# Notebook: fitting a nanobody to a greasy patch edged with charge

The target is UPF0237 protein GT601_13760 from Acidaminobacter sp., and the binder is a nanobody. The site sets a mixed chemical problem. Its middle is greasy, built from isoleucine, leucine, alanine and a tyrosine, and it wants to be covered by side chains that avoid water. Around that middle lie acidic residues, a few basic ones and exposed backbone, which call for matched charges and hydrogen bonds. A binder has to serve both kinds of surface at once.

All structures and binding outcomes here are computed from modelled complexes of target and binder; none is measured.

Target: MGAIQLKAVITVLGKDRPGIIAKIATALYEREVNIDDISQTIMQGLFTMVMIVDLGKLNTNIEELQAKMQEVENELGMQIRVKREEVFTAMHQI

Starting nanobody: DVQLVESGGGLVQPGGSLRLSCAASESISSFSGMAWYRQGPGEQRELVAVIFRSGIIVYADSVKGRFTISRDNAKNMVYLLMSNLRPEDTAVYYCNRSRSKPWGQGTQVTVSS

This is the structural model for those sequences.
């Protein structure tokens, strides 16, 4: 079991608007999280994005990061989810 | 622990350009990101741009399309190229690796006609 896996997936869905990526990236930078990759698509005004992030130097905890993303979700009116890859790995091994 | 020295500020007319430099005392290649912040008179410090270790770059909306952040890992330098400057860009500009780490003295940018 990869208990030391320190990556997460962030998904974003909602109406396209200015500043979505900037707000999320600021929160990540402040927590010393590296963005490994971004894939985004805008389809008929619908913004969709997946980020792969590296939590290896996270200066807080995953619960605080999730709480911050919920604040951003409320500000922007978007759906934002943070899922650790360790959680997926542990579920498949049971 | 890393020392960061900002330079390149000055007085410039609206519409002008400046390039700010941030010299680091040690290798910056392993930092999760490097950012420029600015603080105007009587204002809180705000993010301007960030470049992540992966090379992904993000800008504040107020500067997007006008400012360009870059880095040179071989020289331990981070740059901010500012174009089409406006009076509201007047501020002390700081570079930093993390908001929780010590700030340098910054470099003053003044945009006035």

Numbering runs sequentially along each chain shown, so it may differ from standard antibody schemes.

In the starting model, the binder's F52, I56 and V58 (CDR2) cover the target's greasy middle, while A35 (CDR1) and V50 (CDR2) rest against the target's Y29. The binder's S32 (CDR1), R53 (CDR2) and R99 (CDR3) handle polar and charged neighbours. This design is the first template; each mutant is compared with the current one.

## R to N at position 97

This CDR3 swap leaves the modelled interaction weaker, so the template stays. R97 bonds through its backbone to the target's Y29, and N97 keeps that bond. What disappears is nearby: the binder's R99 no longer rests against E30. Losing a positive charge near the target's acidic E32 may also hurt, though the contacts show no direct pairing here.

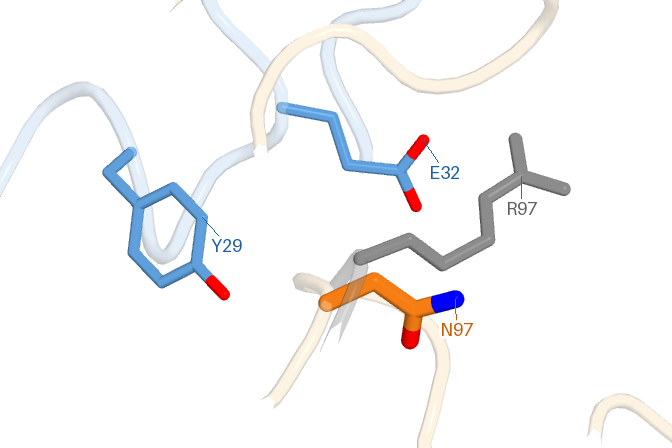
Close-up of R to N at position 97, with the old side chain gray, the new one orange, and the target's Y29 and E32 blue. Throughout, dashed lines are the polar contacts of just the one model drawn; a bond that most other predictions lack is treated as absent in the text.

## G to L at position 33 and A to D at position 35

With both CDR1 swaps in place, predicted binding is much reduced, and the template is kept. G33 only grazes the target's Y29, while A35 sits against it. Neither L33 nor D35 is placed with confidence. Added bulk at 33 and a charge beside an aromatic ring at 35 are both plausible faults, but the pair cannot separate them.

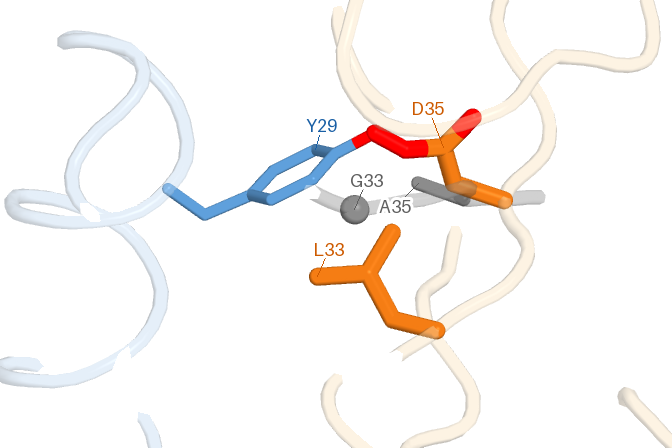
Close-up of G to L at position 33 and A to D at position 35, with the target's Y29.

## F to Y at position 52 and S to F at position 100

This mutant combines a CDR2 swap with a CDR3 swap, and its modelled interaction is far weaker; the template holds. F52 lies against the target's A25, Y29 and I35, whereas S100 has no lasting contact. Both new side chains are uncertain in the model. Tyrosine's extra hydroxyl may suit the greasy surroundings poorly, but F100 could equally be to blame.

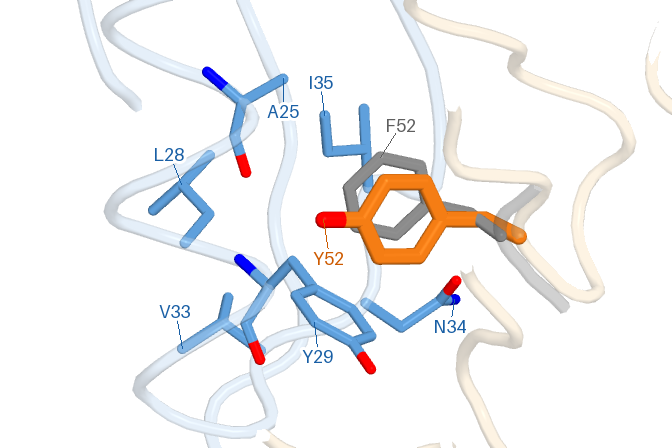
Close-up of F to Y at position 52, laid onto the earlier design's pose, with the target's A25, L28, Y29, V33, N34 and I35.

## I to L at position 56

Predicted binding drops sharply with this CDR2 swap, and the template is unchanged. I56 covers the target's I35 and I38, and so does L56. The listed contacts therefore don't explain the loss. Leucine is equally greasy but branches differently, so shape may matter here.

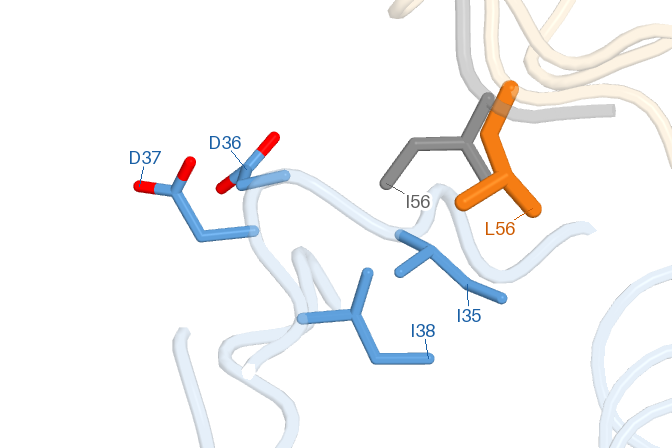
Close-up of I to L at position 56, with the target's I35, D36, D37 and I38.

## S to D at position 98

The modelled interaction becomes much weaker when this CDR3 residue turns acidic, so the mutant is set aside. S98 bonds through its backbone to the target's Y29 and touches E32. D98 has no reliable placement. The likely reason is charge: an aspartate beside the target's E30 and E32 meets repulsion.

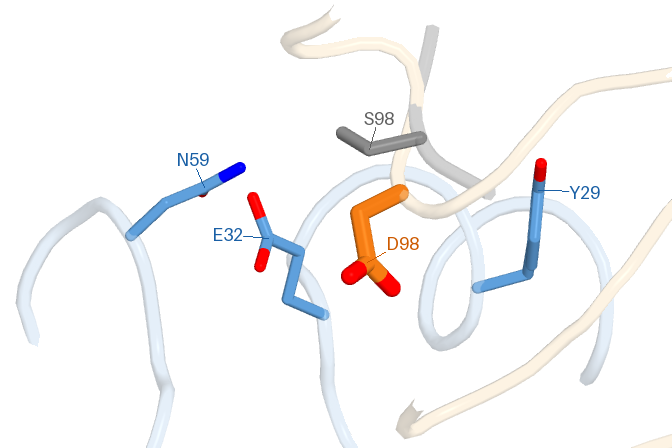
Close-up of S to D at position 98, laid onto the earlier design's pose, with the target's Y29, E32 and N59.

## S to Q at position 32 and A to L at position 35

Together, these CDR1 swaps greatly reduce predicted binding, and the template remains in use. S32 uses its side chain to bond to the backbone of the target's E32 and also touches N34; A35 rests on Y29. The model is unsure of both replacements. Each is larger than the residue it replaces, which may crowd the interface, but their effects cannot be told apart.

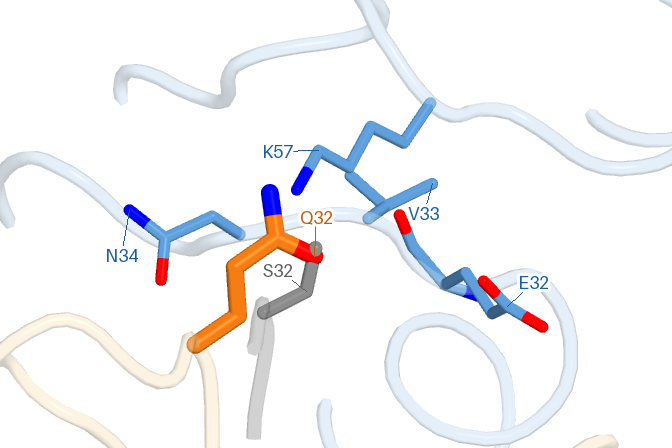
Close-up of S to Q at position 32, with the target's E32, V33, N34 and K57.

## F to N at position 52

Asparagine in this CDR2 position makes the modelled interaction far weaker, and F52 stays in the template. The phenylalanine's contacts with the target's A25, Y29 and I35 give way to an uncertain placement. A small polar side chain probably cannot replace a large aromatic one on this greasy surface.

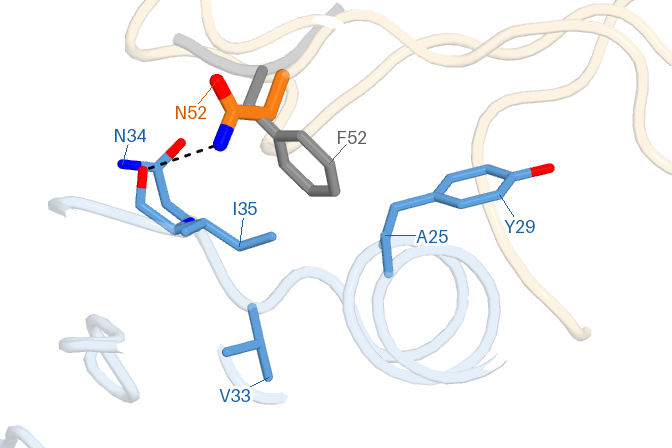
Close-up of F to N at position 52, with the target's A25, Y29, V33, N34 and I35.

## G to Y at position 33

Predicted binding falls steeply with this CDR1 swap, so glycine is retained. G33 makes only slight contact with the target's Y29, and the model does not settle on a position for Y33. Glycine has no side chain, so the large ring may simply lack room.

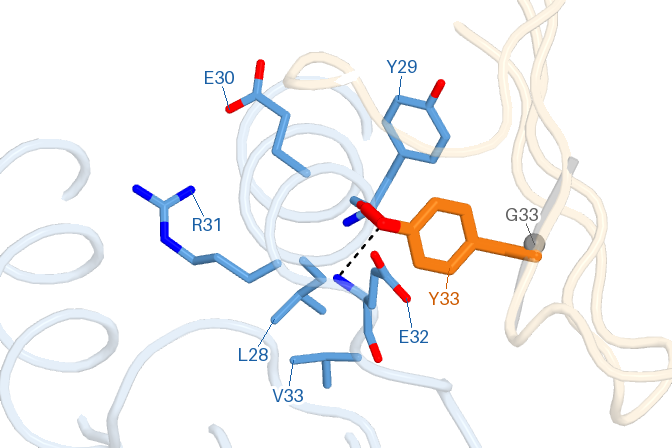
Close-up of G to Y at position 33, with the target's L28, Y29, E30, R31, E32 and V33.

## R to K at position 53 and I to F at position 56

This CDR2 double mutant gives a weaker modelled interaction, and the template carries on. R53 bonds through its backbone to the target's N34, rests against that residue and pairs with acidic D54, despite lying near the like-charged K57. K53 keeps only the backbone bond. F56 still covers I35 and I38. The lost charge pairing may contribute, but the larger ring at 56 is not excluded.

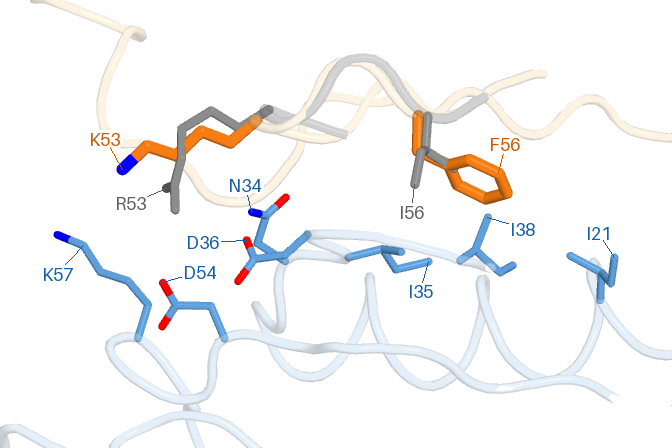
Close-up of R to K at position 53 and I to F at position 56, with the target's I21, N34, I35, D36, I38, D54 and K57.

## R to W at position 99

Swapping this CDR3 arginine for tryptophan leaves predicted binding much reduced, and the template stands. R99 lies against the target's E30 and forms a salt bridge with it. W99 is not confidently placed. Tryptophan carries no positive charge to answer the glutamate, which probably accounts for at least part of the loss.

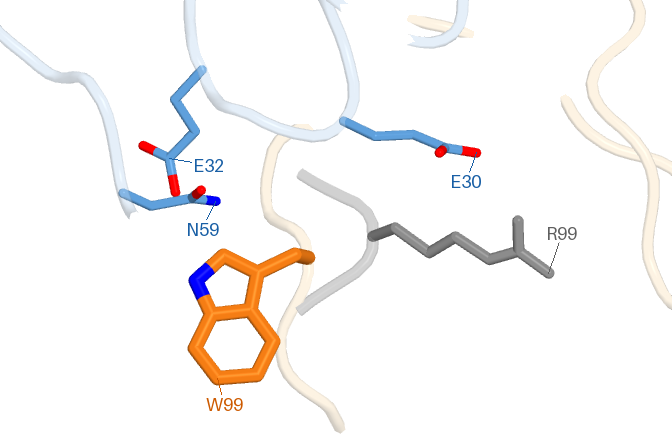
Close-up of R to W at position 99, laid onto the earlier design's pose, with the target's E30, E32 and N59.

## I to S at position 56

The modelled interaction is far weaker with serine in this CDR2 position, so I56 remains. The isoleucine covers the target's I35 and I38, but S56 has no dependable position. Serine is small and polar, and likely leaves those greasy residues poorly covered.

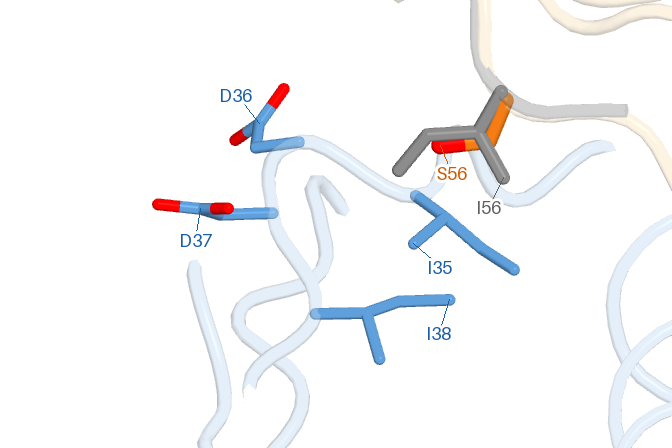
Close-up of I to S at position 56, with the target's I35, D36, D37 and I38, laid onto the earlier design's pose.

## S to N at position 98 and S to D at position 100

With these two CDR3 swaps, predicted binding is improved, and the mutant becomes the template. S98's backbone bond to the target's Y29 is replaced by N98's hydrogen bond to E32 and contact with E30. D100 gains a hydrogen bond to N59, where S100 had no steady partner. The binder's S32 also picks up more bonds to E32 and touches V33. Neutral, polar asparagine can sit beside the acidic residues without adding negative charge, but credit belongs to the pair.

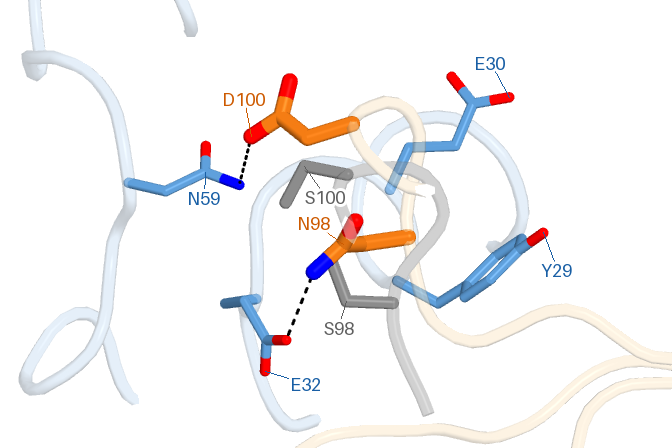
Close-up of S to N at position 98 and S to D at position 100, with the target's Y29, E30, E32 and N59.

## N to S at position 98 and R to K at position 99

This CDR3 pair weakens the modelled interaction, so N98 and R99 stay in the template. N98's bond to the target's E32 goes, and S98 returns to a backbone bond with Y29. In the template, R99 pairs with E64 and touches E30 and R31; K99 keeps only the E30 contact. S32 also loses bonds to E32. The thinner polar network is a reasonable suspect, though neither swap is isolated.

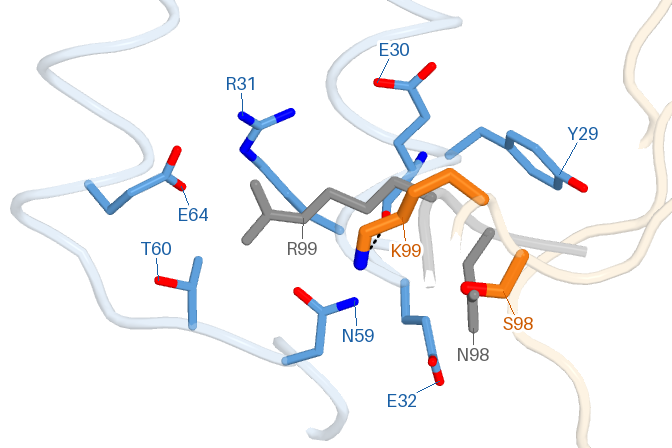
Close-up of N to S at position 98 and R to K at position 99, with the target's Y29, E30, R31, E32, N59, T60 and E64.

## S to P at position 32

Predicted binding is strongly reduced by this CDR1 swap, and serine is kept. S32 bonds to the target's E32 through both backbone and side chain. P32 still touches E32 and N34, and reaches K57, but makes none of those bonds. Proline's side chain has no polar group, so it cannot replace the serine's hydrogen bonding. New bonds from N96 and N98 evidently do not compensate.

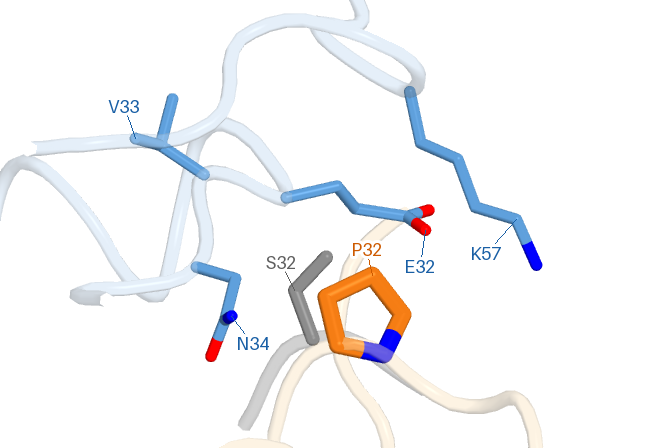
Close-up of S to P at position 32, with the target's E32, V33, N34 and K57.

## R to V at position 97

The modelled interaction is weaker after this CDR3 swap, which leaves the template as it was. There, R97 forms a salt bridge with the target's E32; V97 offers only a backbone bond to Y29. S32 loses bonds to E32 as well, while N96 gains one to Y29. Valine is uncharged, so the missing attraction to E32 is the likely cost.

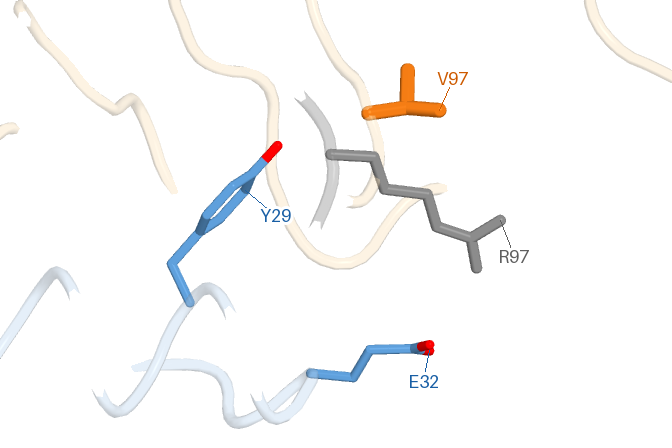
Close-up of R to V at position 97, with the target's Y29 and E32.

## S to K at position 30 and Y to R at position 59

Adding positive charge in CDR1 and CDR2 together reduces predicted binding, and neither swap is carried forward. K30 forms a backbone bond to the target's K57, which S30 only grazes, while R59 touches A22 as lightly as Y59 did. Extra positive charge near K57 may be unfavourable, but the pair leaves the cause open.

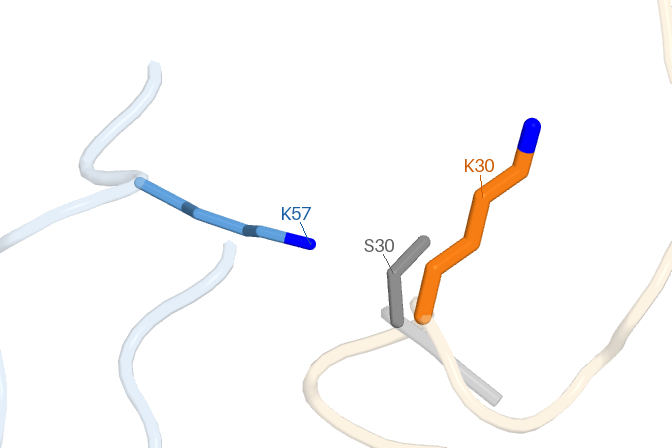
Close-up of S to K at position 30, with the target's K57.

## N to H at position 96

Histidine at this CDR3 position makes the modelled interaction stronger, and the mutant becomes the template. N96 only grazes the target's Y29, whereas H96 forms a hydrogen bond with it. Histidine is both aromatic and polar, which may suit a tyrosine neighbour.

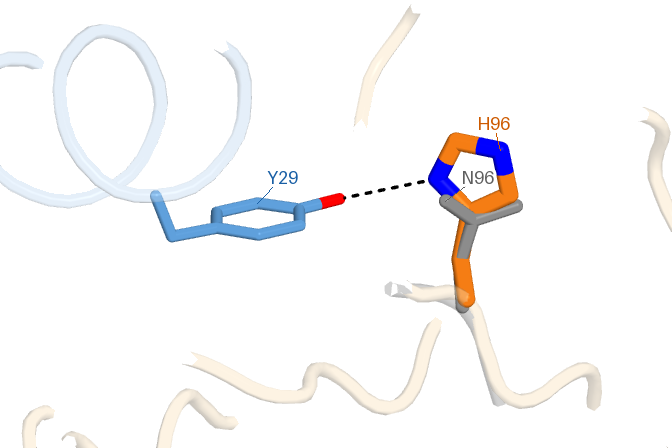
Close-up of N to H at position 96, with the target's Y29.

## K to A at position 101

Predicted binding is improved by this CDR3 swap, so it joins the template. Neither K101 nor A101 has a steady contact with the target. Two bonds even vanish elsewhere: Y37 to the target's E30, and D100 to N59. The contacts don't explain the gain.

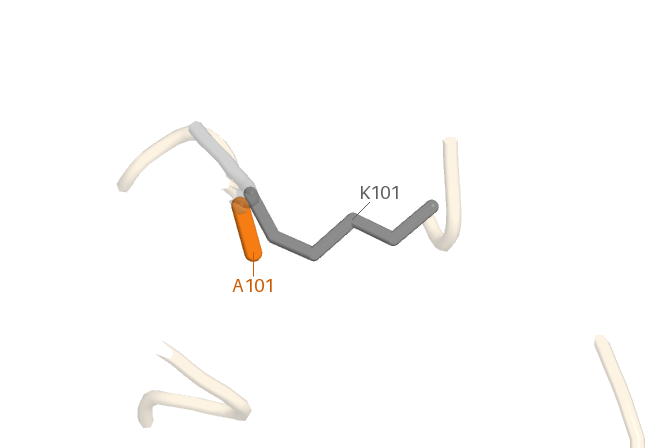
Close-up of K to A at position 101, with no target residue close enough to be drawn.

## The final template

The overall best design is this last template, carrying H96, N98, D100 and A101. Its predicted binding is far stronger than the starting design's, and its modelled interface is confident.

Final nanobody: DVQLVESGGGLVQPGGSLRLSCAASESISSFSGMAWYRQGPGEQRELVAVIFRSGIIVYADSVKGRFTISRDNAKNMVYLLMSNLRPEDTAVYYCHRNRDAPWGQGTQVTVSS

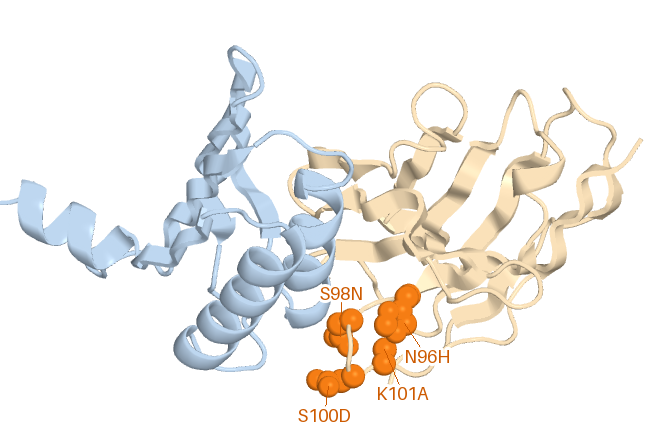
The whole final complex, with the target pale blue, the binder pale orange, and side chains that differ from the start shown as orange spheres.

## What this target wants from a binder

The predictions favor a greasy CDR2 over the target's middle. Position 52 wants phenylalanine: asparagine fails there alone, and tyrosine fails in a pair. Position 56 wants isoleucine, since leucine and serine each do much worse and phenylalanine loses in a pair. V50 and V58 also cover this region, but are never varied.

CDR1 should stay compact near Y29. Glycine suits position 33, where tyrosine alone is harmful. Alanine looks suitable at 35, although its replacements are tested only in pairs. At 32, serine's small polar side chain serves E32 well; proline is best avoided.

Around the acidic edge, arginine is favored at 97 and 99. At 98, a neutral polar asparagine looks better than an acid, though its gain arrives together with D100. Histidine is favored at 96, beside Y29. R53 is worth keeping, but its case is less certain: lysine is tried only alongside another swap, and the final model no longer shows the D54 salt bridge. Alanine at 101 helps for reasons the contacts leave open.